Designing a minibinder against a bacterial GatB/YqeY domain-containing protein

The surface this binder covers is mostly helical. Its methionine, leucine and isoleucine side chains lie among lysines and an arginine, with a glycine-containing loop at one edge. It belongs to our target, a bacterial GatB/YqeY domain-containing protein.

Target sequence: MSLTNQINQDIKAAMLAKEKGKLEALRAIKAALLLEATKEGGGDITEDAELSILKKLYKQRRDAAAIYVEQNREDLAETENFQADVIEKYLPEQMSEEAIAEVMQGVIAKVGATGPSDMGKVMGAAMGQLKGKADGGLISKVVKEKLASL

Starting binder, 66 residues: GPENLTPEEVLEITREILAETTEEEADETFDELFELLNEAFKKNQTPGWVPAFAEMVPLMEEWLAQ

Structure prediction before any mutation:
């Protein structure tokens, strides 16, 4: 089932169940998907664009929650984190930092990397192997840390 | 025309359909309204559908609260 079809069904379910917080998160996803689909040269939006939209919306809520905690507004932080949790369910299951580190240990050995100057070589192999399974920013962080420790 | 509905026309159709809808019909009606928006959007993918969608959901919510 496409993301758009899944979102449409989940919006209907949230309205019928009167889940206002969940509905707010889902409406934000739908609005962003609609706007993306209107861009010049587009038919259906790509899975990569869908993922980028979800990650952006997710990050926005987590970042807002952190600011609210700093302001002693735990009530507002809870709302933001709830909406981030809703969005997270549409993100592919992501590998933990530890799981990524284990894979990268093997990749570094396989390509013969010896230090930070090999970042491009390692990232190329890593992205080919882990595409869709792990957050690209987390992969980059782990690879940089591993290469610096050599 | 009737083949290329505008965002404003879809909103008006939504109001008309909801006015005739019973509680027993709500689940099917909501499916039909989302499909109407999706089909109209596919034929004319303009930014005007973003605010139209934003208005459509409150109309359904207001109907449910009656």
């Amino acid at each position: 089932m496409s993301l758009t079809n899944q979102i449409n069904q989940d919006i209907k379910a949230a309205m019928l169940a009167k889940e206002k917080g969940k509905l707010e998160a889902l409406r934000a996803i739908k609005a962003a998907l609609l706007l993306e689909a209107t861009k010049e040269g587009g038919g259906d939006i790509t899975e990569d664009a869908e993922l980028s939209i979800l990650k952006k919306l997710y990050k926005q809520r987590r970042d807002a929650a952190a600011i609210y905690v700093e302001q002693n507004r735990e009530d507002l932080a809870e709302t933001e984190n709830f909406q981030a949790d809703v969005i997270e369910k549409y993100l592919p299951e992501q590998m933990s930092e530890e799981a990524i580190a284990e894979v990268m240990q093997g990749v570094i050995a396989k390509v013969g990397a010896t230090g930070p100057s090999d970042m491009g070589k390692v990232m190329g192999a890593a992205m080919g192997q882990l595409k869709g399974k792990a957050d690209g920013g987390l992969i980059s962080k782990v690879v940089k840390e591993k290469l610096a420790s050599l | 025309g009737p083949e290329n509905l505008t965002p404003e026309e879809v909103l008006e159709i939504t109001r008309e359909i909801l006015a005739e809808t019973t509680e027993e019909e709500a689940d099917e009606t909501f499916d039909e309204l989302f499909e109407l928006l999706n089909e109209a959007f596919k034929k004319n993918q303009t930014p005007g559908w973003v605010p139209a969608f934003a208005e459509m959901v409150p109309l359904m919510e207001e109907w449910l609260a009656q």

The binder meets this surface with its second and third helices. Each round mutates the incumbent, the best design so far, and mutations carry forward only when the variant replaces it. Every structure and binding outcome here is computed, and nothing has been measured.

Round 1. Is Asp31Gln + Gln45Thr expected to strengthen binding?

Prediction: No, binding gets weaker. Binder Asp31, in helix 2, forms a salt bridge with target Lys12, while the binder's loop residue Gln45 only grazes the target. The variant cannot be placed reliably. Losing the charge is a plausible cause, but the two mutations are not separated.

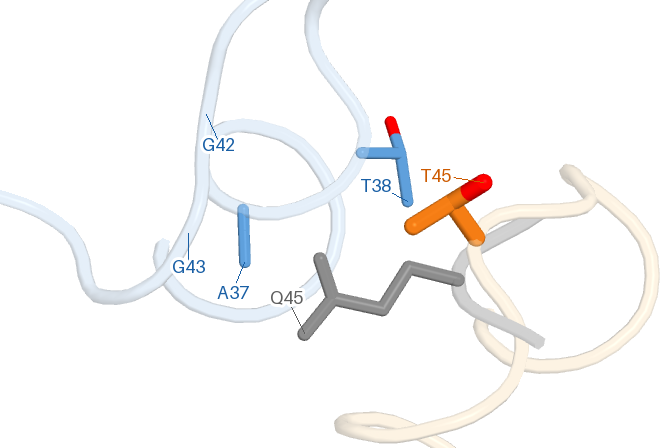
Gln45Thr overlaid on the incumbent's pose, with the old side chain gray, the new one orange, and target Ala37, Thr38, Gly42 and Gly43 blue. Throughout, dashed lines are the polar contacts of just the one model drawn; the text follows the consensus of the predictions, so the two can differ.

Round 2. If Asp27Phe + Phe41Tyr were made, would modelled binding suffer?

Prediction: Yes, it would suffer. In binder helix 2, Asp27 pairs with target Lys12, and Phe41 rests against target Leu34, Ala37 and Thr38. No dependable pose emerges, so either the missing charge or the added hydroxyl could be responsible.

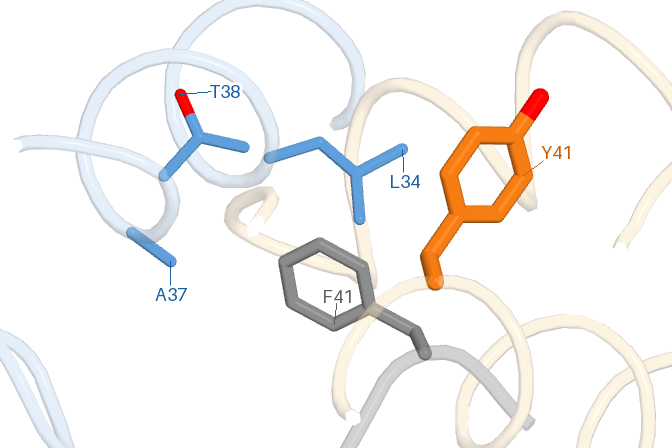
Phe41Tyr overlaid on the incumbent's pose, beside target Leu34, Ala37 and Thr38.

Round 3. Could you say whether Asn38Asp is favourable for predicted binding?

Prediction: Yes, highly favourable. Binder Asn38, in helix 2, has no consistent partner, whereas aspartate forms a salt bridge with target Lys30 and a hydrogen bond with target Asn8. The two side chains are similar in size, so charge probably makes the difference. Nearby, binder Asp27, Asp31 and Phe34 gain contacts with target Lys12, Gln9 and Asn8, respectively. This variant becomes the incumbent.

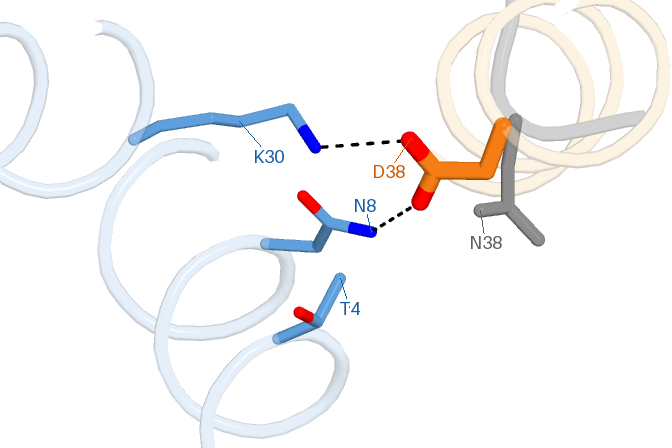
Asn38Asp with target Thr4, Asn8 and Lys30.

Round 4. With Gln45Asn, would the modelled binder hold on more firmly?

Prediction: No, less firmly. Glutamine lies against target Gly42, and the shorter asparagine adds packing and a backbone hydrogen bond at target Gly41. Target Thr38 meanwhile exchanges binder Phe41 for Pro47. These contacts do not readily explain the loss.

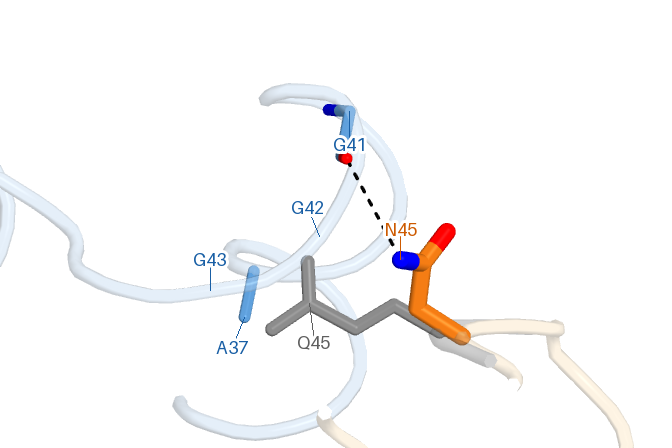
Gln45Asn with target Ala37, Gly41, Gly42 and Gly43.

Round 5. Say we introduce Gln45Pro + Ala54Leu. Gain, loss, or no real change in computed binding?

Prediction: Gain. Proline extends the binder loop's contact from target Gly42 to Gly41 as well, and may stiffen that loop. In binder helix 3, Ala54's backbone hydrogen bond to target Arg27 gives way to a leucine brushing target Arg27 and Ala31. Neither mutation can be credited alone, and both join the incumbent.

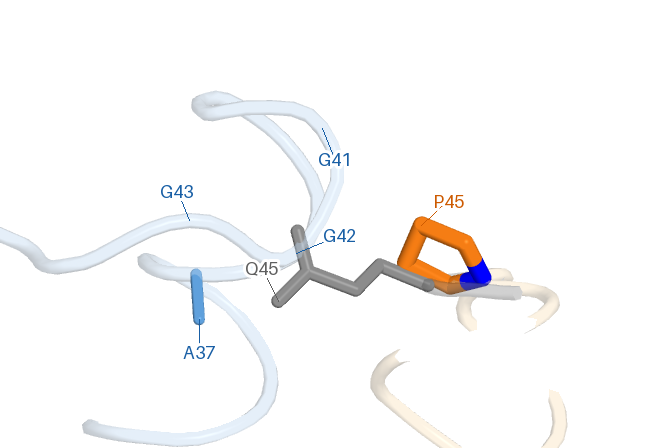
Gln45Pro with target Ala37, Gly41, Gly42 and Gly43.

Round 6. Does Glu61Arg improve predicted binding, or is it a liability?

Prediction: It's a serious liability. Both side chains reach from binder helix 3 to target Met15 and Leu23, so the contacts offer no explanation. Perhaps a positive charge is unwelcome on this lysine-rich surface.

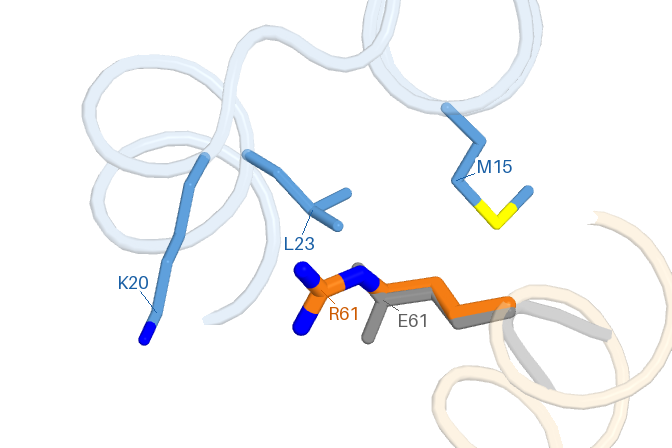
Glu61Arg with target Met15, Lys20 and Leu23.

Round 7. Does Pro45Met + Phe53Arg strengthen modelled binding?

Prediction: No, binding gets much weaker. Binder Phe53, in helix 3, nestles among target Ile11, Arg27, Lys30 and Leu34, while binder Pro45 meets the target's loop glycines. The variant has no trustworthy pose. Arginine plausibly suits neither the greasy nor the positive neighbours, though removing proline may also matter.

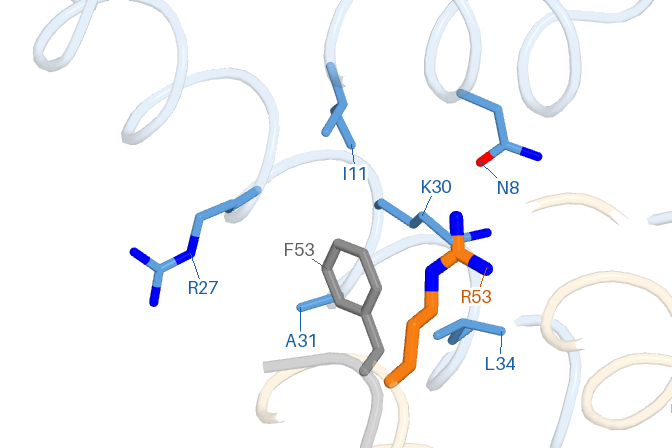
Phe53Arg overlaid on the incumbent's pose, among target Ile11, Arg27, Lys30 and Leu34.

Round 8. If Phe41Ala were made, would predicted binding suffer?

Prediction: No, it would hold steady. The ring covers target Leu34, Ala37, Thr38 and Gly42, whereas alanine only skims Leu34 and Thr38. Binder Trp49 now meets both of those residues, and binder Pro45 trades target Gly41 for Thr38, which may compensate. The incumbent keeps Phe41.

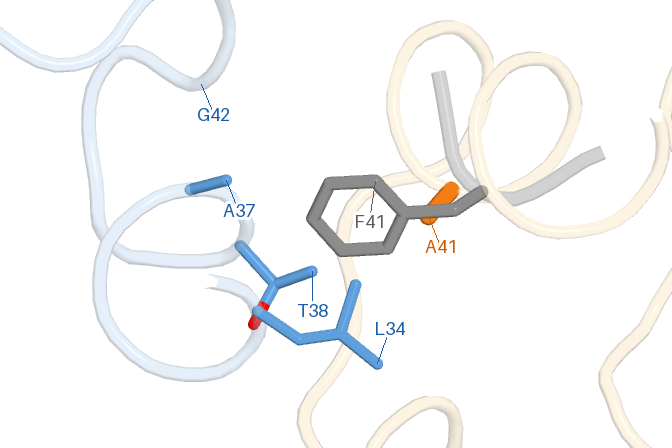
Phe41Ala with target Leu34, Ala37, Thr38 and Gly42.

Round 9. Would you expect Asp27Met + Leu37Phe to be favourable for binding?

Prediction: No, strongly unfavourable. Methionine touches target Leu16 but gives up the salt bridge to target Lys12. At binder position 37, also in helix 2, either side chain contacts target Leu34. The lost bridge is the likelier cause, though this pair cannot establish that.

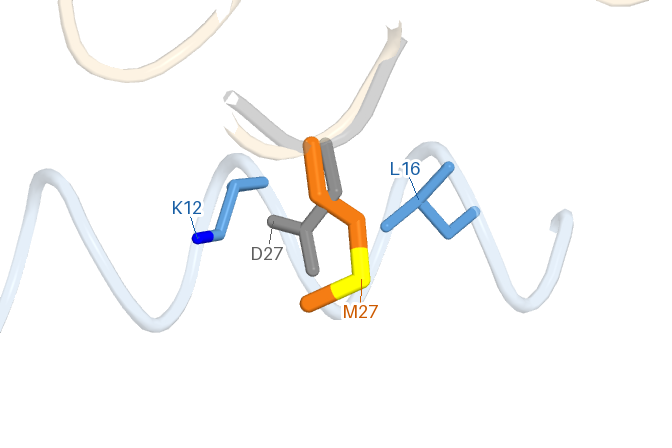
Asp27Met with target Lys12 and Leu16.

Round 10. Given Phe53Trp + Leu64Tyr, would the modelled binder grip more firmly?

Prediction: No, far less firmly. Tryptophan keeps most of phenylalanine's partners but exchanges target Arg27 for Ala31. Near the end of binder helix 3, position 64 leaves target Met15 for Leu16 and Lys18, hydrogen bonding to the Leu16 backbone. Either larger side chain may fit poorly.

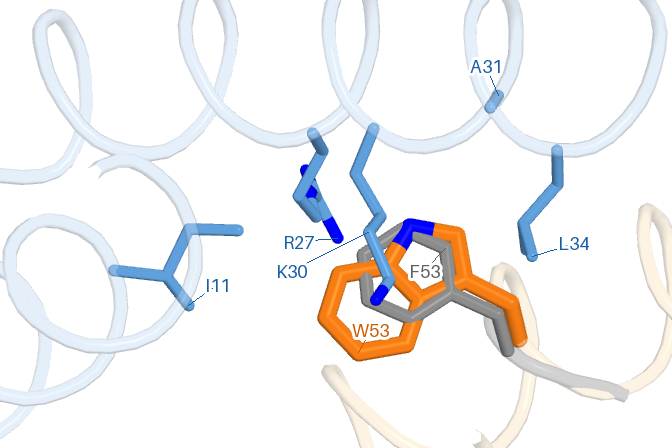
Phe53Trp with target Ile11, Arg27, Lys30, Ala31 and Leu34.

Round 11. Say we make Asp27Leu. Gain, loss, or no real change in predicted binding?

Prediction: A large loss. Leucine lies against target Lys12 and Leu16 but cannot form aspartate's salt bridge, and binder Phe34, Phe41 and Val50 also lose some packing. Together with rounds 2 and 9, this single mutation suggests that hydrophobic contact cannot replace the charge here.

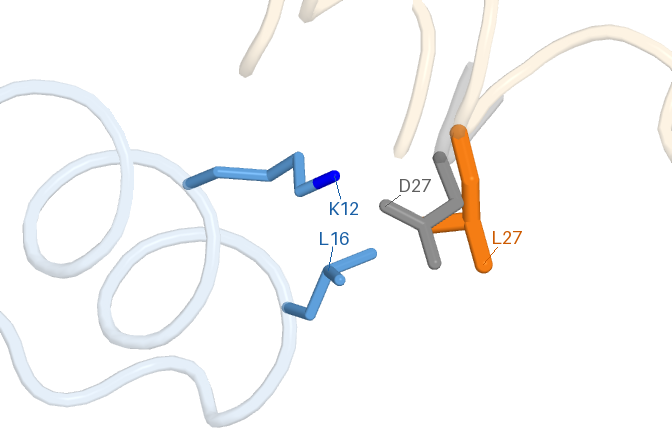
Asp27Leu with target Lys12 and Leu16.

Round 12. Does Lys42Leu improve computed binding, or is it a liability?

Prediction: Neither; it's neutral. Both side chains scarcely reach target Gly42 from binder helix 2, so their chemistry probably matters little. The incumbent keeps Lys42.

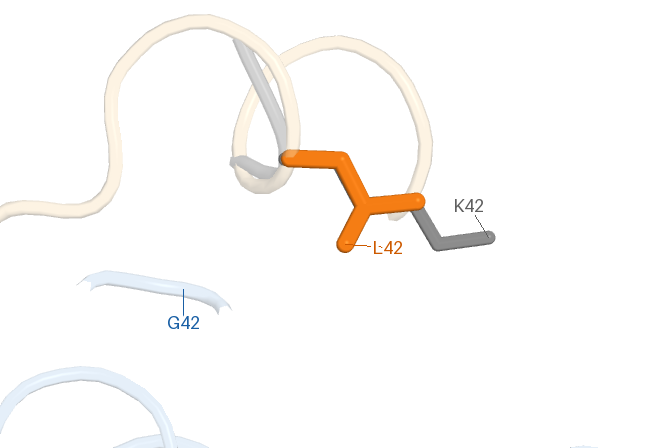
Lys42Leu with target Gly42.

Round 13. Is Phe53Tyr + Leu64Met expected to strengthen binding?

Prediction: No, binding gets much weaker. Tyrosine retains target Ile11, Lys30 and Leu34 but loses Arg27, while methionine keeps target Met15 and adds Leu16. The new hydroxyl may disturb the ring's fit, but either mutation could contribute.

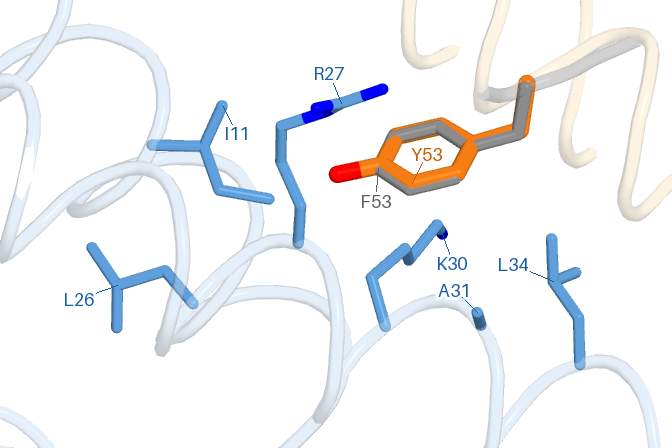
Phe53Tyr with target Ile11, Leu26, Arg27, Lys30, Ala31 and Leu34.

Round 14. If Phe30Ile + Pro58Asp were made, would modelled binding suffer?

Prediction: No, it would actually improve. In binder helix 2, isoleucine preserves phenylalanine's contacts with target Lys12, Met15 and Leu16. In helix 3, the incumbent's Pro58 has no lasting contact, whereas aspartate forms a salt bridge with target Arg27. That bridge and the removal of a helix-straining proline may both help, although isoleucine's share is unknown. Both mutations enter the incumbent.

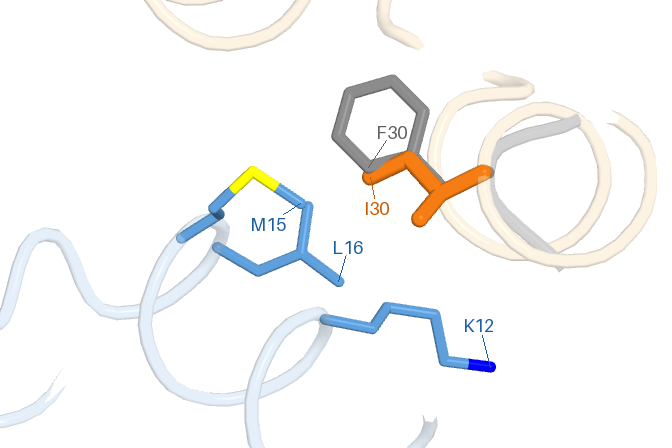
Phe30Ile with target Lys12, Met15 and Leu16.

Round 15. Could you say whether Phe53Tyr alone is favourable for predicted binding?

Prediction: No, unfavourable. Again the ring keeps target Ile11, Lys30 and Leu34 and loses Arg27. With no accompanying mutation, the loss belongs to tyrosine, suggesting that this site accommodates an extra hydroxyl poorly.

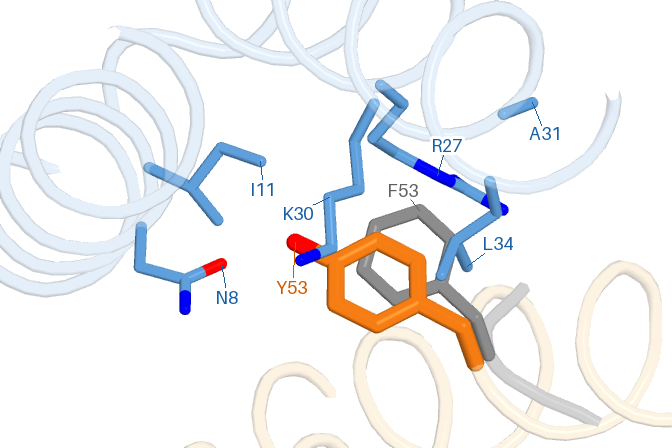
Phe53Tyr with target Asn8, Ile11, Arg27, Lys30, Ala31 and Leu34.

Round 16. With Phe34Gln, would the modelled binder hold on more firmly?

Prediction: No, about as firmly as before. Binder Phe34, in helix 2, touches target Asn8, Ile11 and Met15. Glutamine keeps only Asn8 but hydrogen bonds to its backbone, perhaps offsetting the lost hydrophobic contact. The incumbent keeps Phe34.

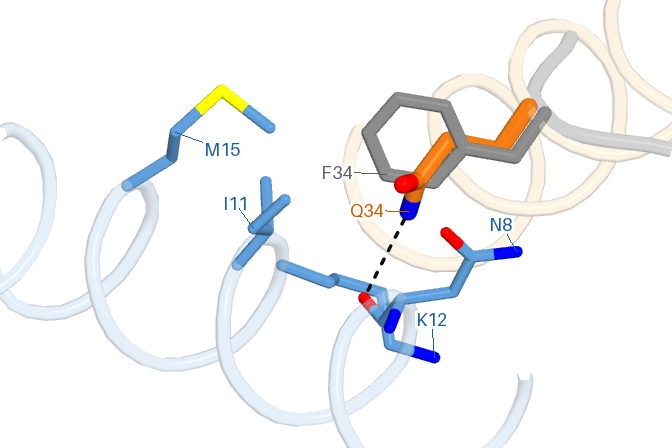
Phe34Gln with target Asn8, Ile11, Lys12 and Met15.

The best design overall is therefore the incumbent from round 14, carrying Phe30Ile + Asn38Asp + Gln45Pro + Ala54Leu + Pro58Asp. It is predicted to bind far better than the start, and its interface is modelled with confidence.

Final sequence: GPENLTPEEVLEITREILAETTEEEADETIDELFELLDEAFKKNPTPGWVPAFLEMVDLMEEWLAQ

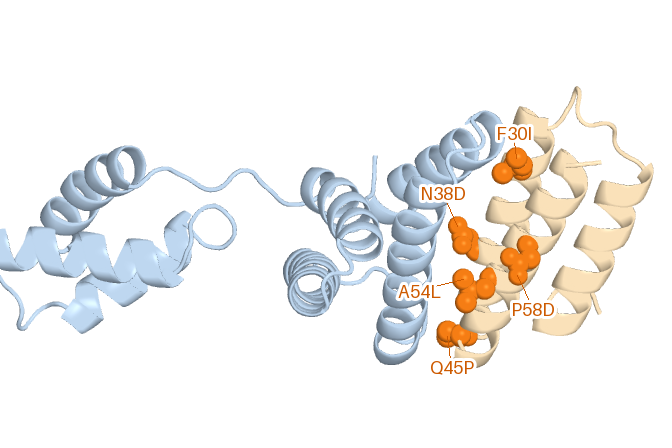
The whole final complex, with the target pale blue, the binder pale orange, and side chains that differ from the start as orange spheres.

What, then, does this target want? The predictions favour acidic side chains facing its positive ones: binder Asp27 and Asp31 at target Lys12, binder Asp38 at target Lys30, and binder Asp58 at target Arg27. Single mutations support positions 27 and 38 most directly.

Between these charges, the predictions favour hydrophobic packing. Binder Phe53 fits beside target Ile11 and Leu34, while binder Ile30, Val57, Met60 and Leu64 cover the patch formed by target Met15, Leu16 and Leu23. Binder Pro45 and Leu54 are favoured as a pair, and binder positions 34, 41 and 42 tolerate glutamine, alanine and leucine, respectively. The changes predicted to be worth avoiding in the binder are a hydrophobic residue at 27, asparagine at 45, arginine at 61, and a larger or more polar substitute for Phe53.